# Fitting a nanobody to the helix and strand of a glutaredoxin

This site on a glutaredoxin family protein from an Acidobacteriota bacterium mixes acidic side chains with alanines, prolines and a tryptophan. A binder has to cover the nonpolar surface while leaving each carboxylate either water or a polar partner. All structures and binding effects here come from computation, not measurement.

Target: MPDVRYEMVTRAGCHLCDEMAAVLDEILPAHGLSWAPVDVDADPDLRARFTDVVPVLLRDGRPVAKVRLDVLTLERILRRRR

Starting nanobody: QVQLQESGGGLVQAGGSLRLSCAASGSISSINRLGWYRQAPGKQRELVAVINSRGTTYADSVKGRFTISRDNAKNTVYLQMDSLRPEDTAVYYCNAYSFGKKIANYWGQGTQVTVSS

Predicted starting complex, target first:
């Protein structure tokens, strides 16, 4: 059971979700962080907010990246407190 | 639903090798991310190795010593651990994220690896 602050809002069959997941796996472990997937379609609130912008990276439930993410952007996000 | 069960842990002397296996109760051929984590006493769990859409990635502490692989016909993920060190002592967990037909995050119960000096 990982301690998870980061969630990736995703949809089944999503190619961009695979790409974001790979960036997360490249960077987060070096910071002692983990992430978990969340199904956009299993939660009406998530679907209403994010259906057209998956994947979405949430930190403590707040969106910090949408659609695409690269290594440099993720490093910047990790340095932010909010 | 997929159930994961690790095996192959045990006691080994430093410099030795172990191969961990993670047997899945269902097909893993469509699972996009498979990984091994470990947790030593008093420490946070850390990612050891992962297979994802870009290939394999390893924690720096295990690069060149550990190899993750998968055998879809056997529904099994492996972690070959060579040149073991006492600091590799931990409970090792298998993990699978599914992004195919269902979004899911599956974990095994863990297998203990103990490396004596």
């Amino acid at each position: 059971m990982p301690d998870v602050r980061y969630e990736m809002v995703t949809r089944a069959g999503c190619h961009l979700c695979d790409e974001m997941a790979a960036v997360l796996d490249e960077i987060l472990p070096a910071h002692g962080l983990s992430w978990a997937p969340v199904d956009v379609d299993a939660d009406p609130d998530l679907r209403a907010r994010f259906t057209d912008v998956v994947p979405v990276l949430l930190r403590d439930g707040r969106p910090v990246a949408k659609v695409r993410l690269d290594v440099l952007t993720l490093e910047r996000i990790l340095r932010r407190r909010r | 639903q997929v159930q994961l069960q690790e095996s192959g842990g045990g006691l080994v002397q430093a410099g030795g090798s172990l191969r961990l296996s993670c047997a899945a109760s269902g097909s893993i051929s469509s699972i996009n991310r498979l990984g091994w984590y470990r947790q030593a006493p008093g420490k946070q769990r850390e990612l050891v190795a992962v297979i994802n859409s870009r290939g394999t990635t390893y924690a720096d502490s295990v690069k060149g010593r550990f190899t993750i692989s998968r055998d879809n016909a056997k529904n099994t993920v492996y972690l070959q651990m060579d040149s073991l060190r006492p600091e590799d002592t931990a409970v090792y967990y298998c993990n699978a994220y599914s992004f195919g037909k269902k979004i899911a995050n599956y974990w095994g119960q863990g297998t203990q690896v103990t490396v004596s000096s």

Numbering is sequential along each chain and follows no antibody scheme. Substitutions are always in the binder, and each candidate is compared with the parent sequence, meaning the best design so far.

## 1. R33Y+N52T+G100F

The predicted verdict on R33Y+N52T+G100F is a severely impaired binder. In the parent, R33 of CDR1 forms a salt bridge with target D25, N52 of CDR2 touches target A22, and G100 of CDR3 hydrogen-bonds backbone to backbone with target G13. The variant has no reliable pose, so the cause cannot be singled out.

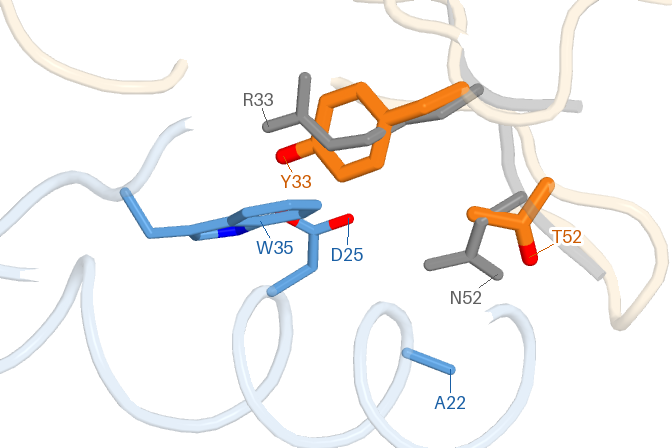
R33Y and N52T overlaid on the parent's pose, with old side chains gray, new ones orange, and target A22, D25 and W35 blue. Throughout, dashed lines are the polar contacts of just the one model drawn; the text counts only contacts that most of the models share.

## 2. Y97Q

Y97Q versus the parent sequence: predicted to be much weaker. Y97 in CDR3 hydrogen-bonds to the backbone of target W35 and lies against target W35, A36 and P37. The variant cannot be placed confidently, but glutamine probably lacks the flat surface needed to cover this stretch.

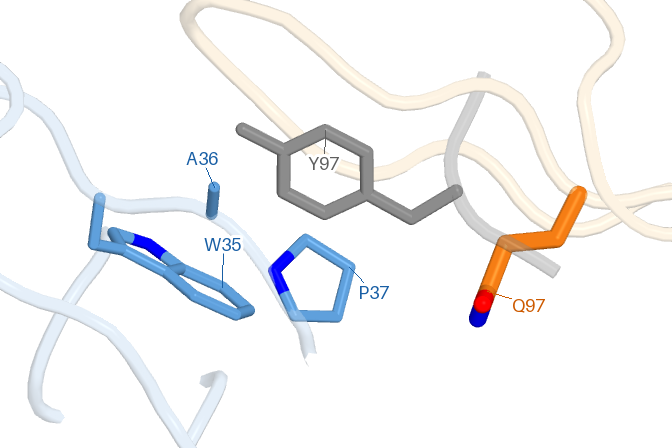
Y97Q with target W35, A36 and P37.

## 3. G100Y

Predicted binding after G100Y is weaker. The backbone hydrogen bond to target G13 disappears, and tyrosine only grazes target A12 and G13. Binder N32 and N52 also lose their packing on target D18 and A22. Glycine may permit a loop shape that bulkier residues resist.

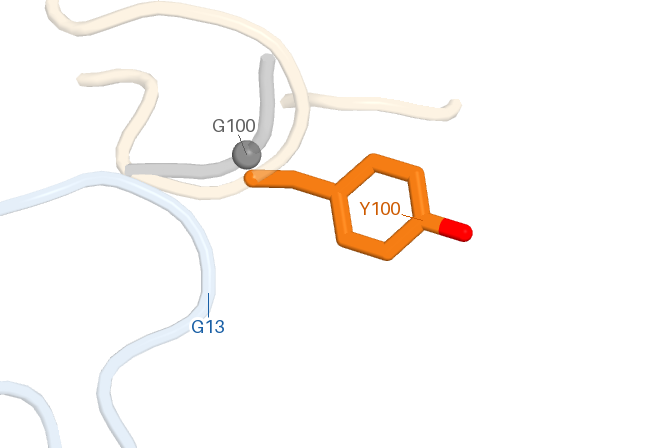
G100Y with target G13.

## 4. F99Y+K101E+A104G

The F99Y+K101E+A104G variant's affinity is predicted to rise above the parent's. In CDR3, F99 contacted target M8, T10, A21, W35 and P37, with a backbone hydrogen bond to target G13. Y99 instead sits against target M8, C17, D18 and A21. Binder positions 101 and 104 remain peripheral, while N32 and N52 lose packing and R54 loses its salt bridge to target E26.

Tyrosine may suit the partly polar surroundings, and glycine may relax the loop, but neither effect is isolated. All three substitutions carry forward.

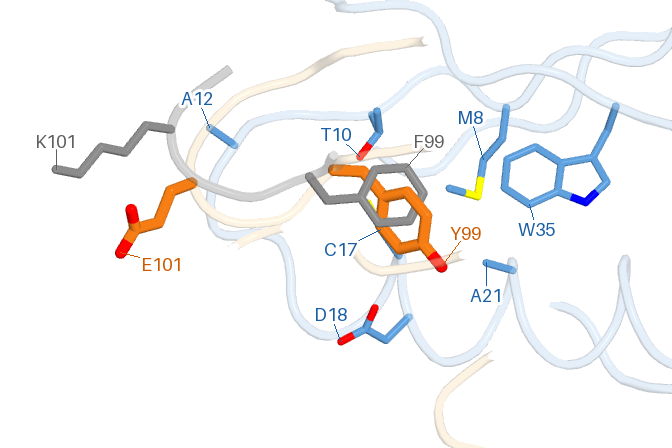
F99Y and K101E with target residues including M8, A12, C17, D18 and A21.

## 5. G104F

Compared with the parent sequence, G104F shows a large loss of predicted affinity. Glycine brushed target P37, whereas phenylalanine finds no lasting contact. Binder Y97 loses its packing on target A36 and its hydrogen bond to the target W35 backbone, which framework Y37 now engages. The added bulk seems to disturb neighboring contacts.

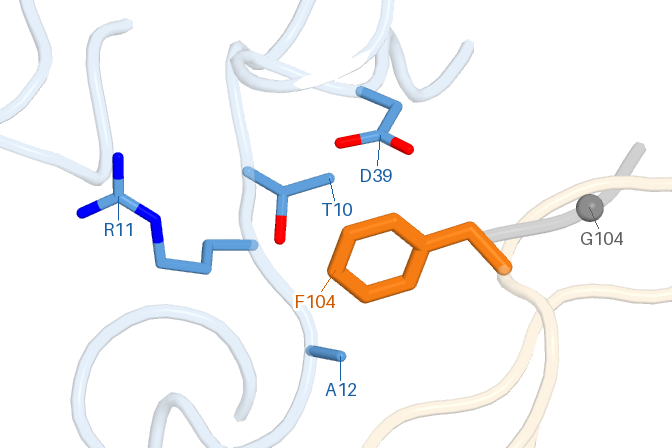
G104F with target T10, R11, A12 and D39.

## 6. R33W+V50R+K102F

For R33W+V50R+K102F, the computed verdict is a badly impaired binder. Both R33 and CDR2's V50 contacted target D25, while CDR3's K102 skimmed target A12. Tryptophan and arginine might crowd the same stretch of helix, though there is no dependable pose to check.

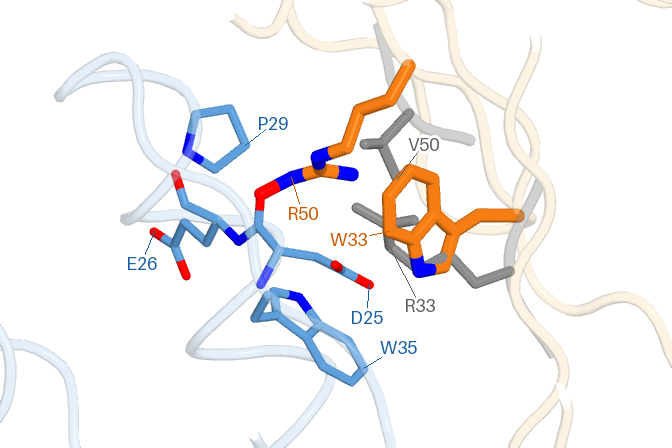
R33W and V50R with target D25, E26, P29 and W35.

## 7. I103M

I103M against the parent sequence: far weaker in the prediction. I103 in CDR3 rests against target T10, R11 and D39, and the methionine variant has no clear placement. Both side chains are hydrophobic, which suggests that isoleucine's compact, branched shape matters.

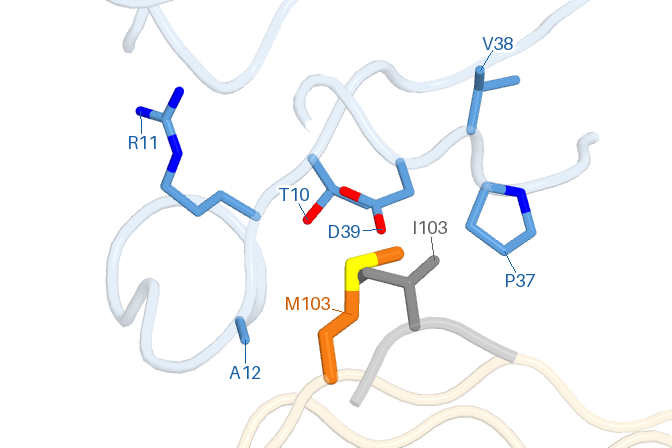
I103M with target T10, R11, A12 and P37 to D39.

## 8. R33Q

Binding after R33Q is predicted to be stronger. Arginine's salt bridge to target D25 and packing on target W35 are gone, and glutamine only brushes target D25 and P29.

The pose shifts, however. Framework L47 gains target G32, binder V50 moves from target D25 to P29, and binder N52 hydrogen-bonds to the target D25 backbone. Binder Y97 gives up target A36 and its bond to the W35 backbone, but both Y97 and Y99 hydrogen-bond to target D25 in this pose. Replacing arginine plausibly allows a better overall fit. R33Q carries forward.

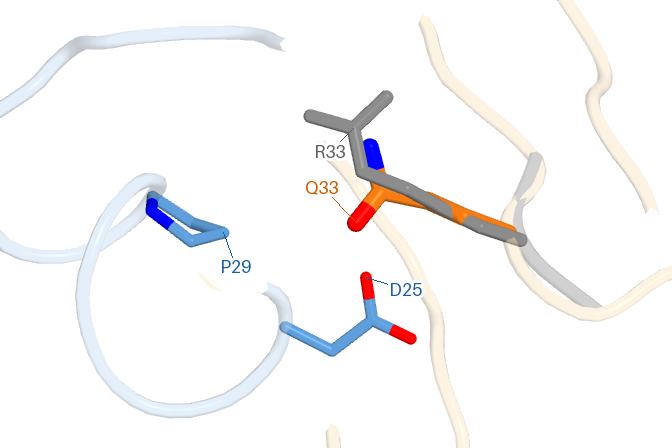
R33Q near target D25 and P29, with the old binder overlaid on the new pose.

## 9. Y97W

The Y97W variant's expected affinity sinks far below the parent's. Tyrosine hydrogen-bonded to target D25 and W35. Tryptophan still covers target W35 and P37 but makes neither bond, and binder G100 loses its backbone bond to target D18. Some new packing appears elsewhere, yet it apparently cannot make up for a well-placed hydroxyl.

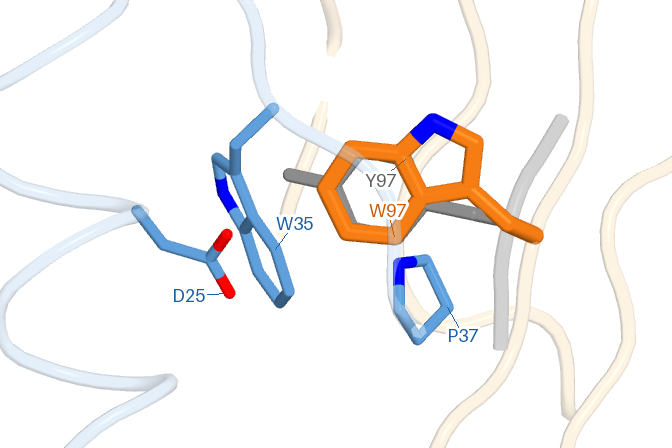
Y97W with target D25, W35 and P37.

## 10. N52K+T57W+I103L

Relative to the parent sequence, N52K+T57W+I103L shows a steep loss of modelled affinity. N52 bonded to the target D25 backbone, CDR2's T57 touched target P29, and I103 fitted among target T10, R11, A12, P37 and D39. No trustworthy pose emerges, and any of these changes could be responsible.

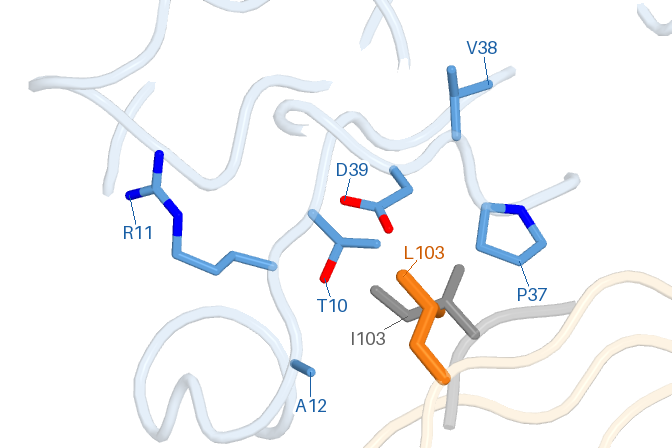
I103L with target T10 to A12 and P37 to D39.

## 11. Q33N+S98D+I103L

The prediction for Q33N+S98D+I103L is a greatly impaired binder. Q33 and CDR3's S98 made only glancing contacts, whereas I103 was well packed. Leucine's different branching or an extra carboxylate near an acidic site might hurt, but the pose is too uncertain to say.

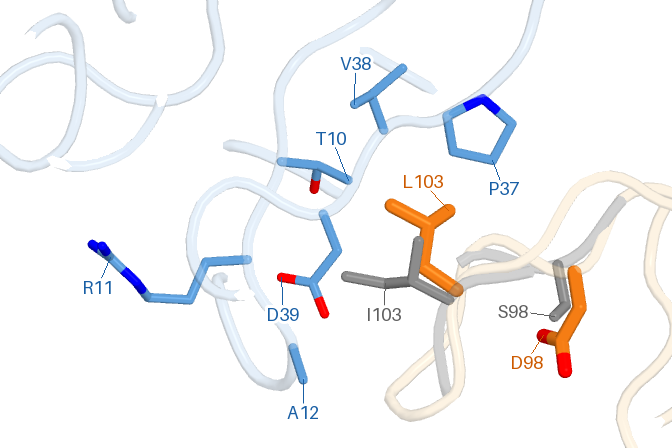
I103L and S98D overlaid on the parent's pose, with target T10 to A12 and P37 to D39.

## 12. Y99I+I103T+N105P

Y99I+I103T+N105P versus the parent: computed to be much weaker. Y99 covered target D18, A21 and W35 and hydrogen-bonded to target D25, while N105 touched target A36. The candidate removes that ring, shrinks I103 and constrains the CDR3 backbone all at once. Its placement is unresolved.

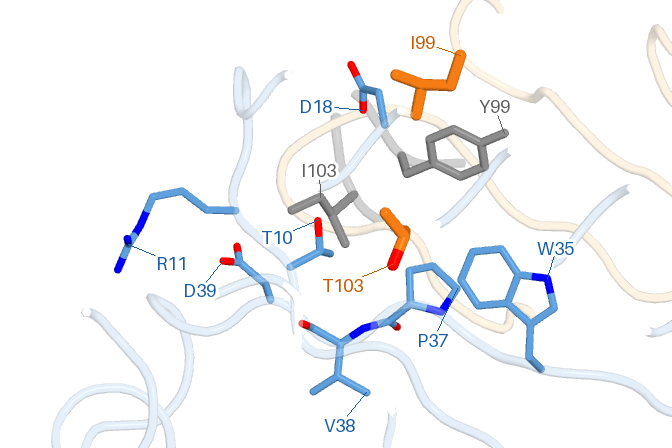
I103T and Y99I overlaid on the parent's pose, with target residues including T10, D18, W35 and D39.

## 13. N52H

Modelled binding after N52H is much weaker. Histidine lies against target D25 and P29 but loses asparagine's hydrogen bond to the D25 backbone. Binder Y97 also stops packing on target D25, and binder G100 loses its bond to target D18. The small amide probably offers a geometry the ring cannot match.

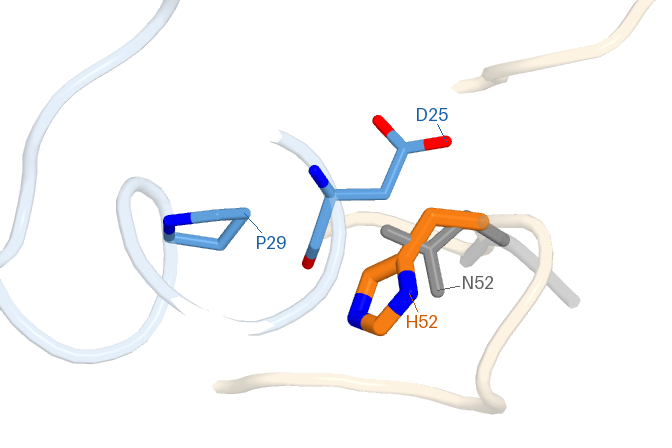
N52H with target D25 and P29.

## 14. N52Y+Y99L+G104I

The N52Y+Y99L+G104I variant's affinity is expected to fall far below the parent's. It replaces N52 and Y99, both hydrogen-bond partners of target D25, and adds bulk where G104 skimmed target P37. Each is a plausible liability, but no convincing pose distinguishes them.

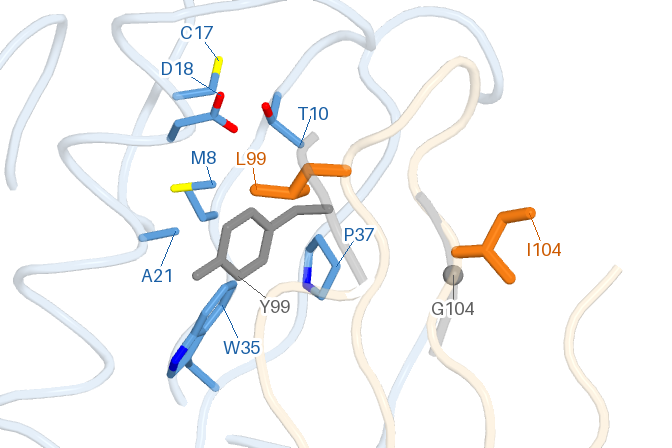
Y99L and G104I with target residues including D18, A21, W35 and P37.

## 15. I103P

Compared with the parent sequence, I103P shows a large drop in predicted affinity. Isoleucine bridged target T10 to A12 and the strand carrying target P37 and D39. The variant's pose is uncertain, but proline likely fills less of that space while restricting the loop.

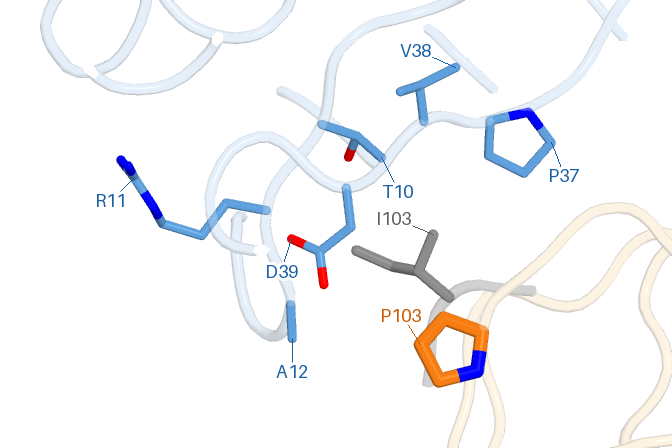
I103P overlaid on the parent's pose, with target T10 to A12 and P37 to D39.

## 16. G104W

The computed verdict on G104W is a severely impaired binder. Glycine hardly contacted target P37, so there is little direct interaction to lose, yet the variant has no reliable placement. As with phenylalanine, the loop probably cannot accommodate a large ring.

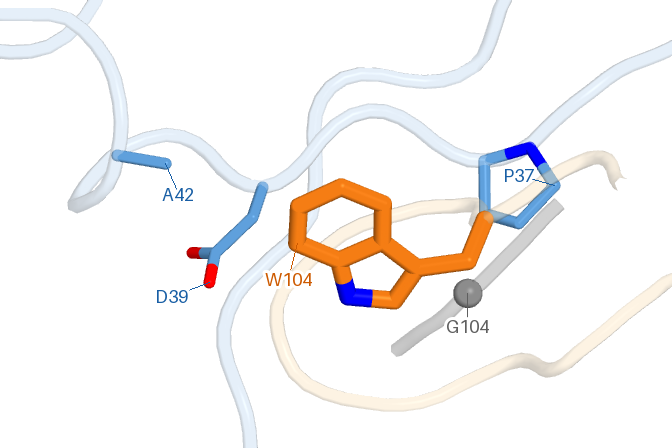
G104W overlaid on the parent's pose, with target P37, D39 and A42.

## 17. I31L

I31L versus the parent sequence: predicted to be stronger. Neither side chain at this CDR1 position makes a persistent target contact, so the contacts do not explain the gain. The substitution is kept.

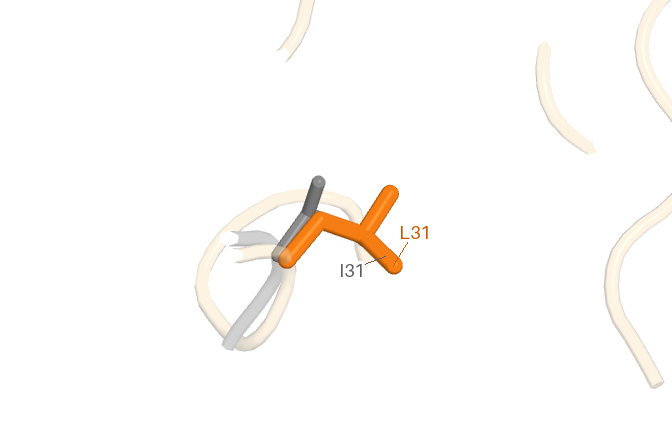
I31L, with no target residue close enough to draw.

## The resulting design and what the target wants

Candidate 17 is the best overall. It carries I31L+R33Q+F99Y+K101E+A104G, has a confidently modelled interface, and is predicted to bind far better than the start.

Final sequence: QVQLQESGGGLVQAGGSLRLSCAASGSISSLNQLGWYRQAPGKQRELVAVINSRGTTYADSVKGRFTISRDNAKNTVYLQMDSLRPEDTAVYYCNAYSYGEKIGNYWGQGTQVTVSS

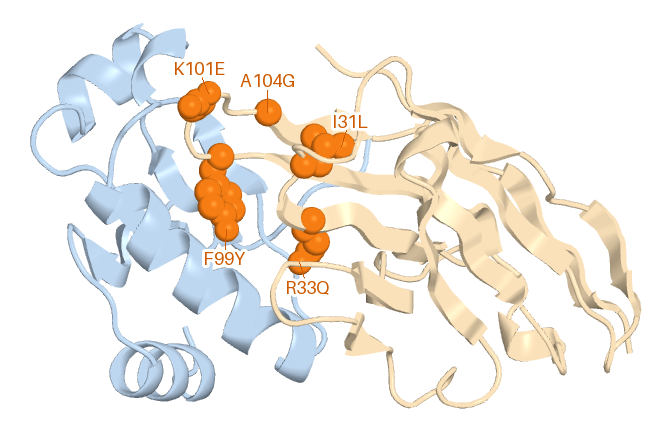
The final complex, with the target pale blue, the binder pale orange and side chains changed from the start as orange spheres.

The predictions favor tyrosines at binder positions 97 and 99, whose rings cover target W35 while they hydrogen-bond to target D25. They favor isoleucine at 103, packed between target T10 and D39, and asparagine at 52 for the target D25 backbone. Glycine suits position 100, where the backbone bonds to target G13 and D18. Around this core, binder L47, V50 and T57 cover target P29, binder R54 pairs with target E26, and framework R45, Y93 and W107 meet target P2.

At binder position 33, the models prefer glutamine to arginine despite the lost salt bridge. They argue against large rings at 100 or 104, against reshaping I103, and against giving up the hydrogen bonds at 52 and 97 for bigger side chains.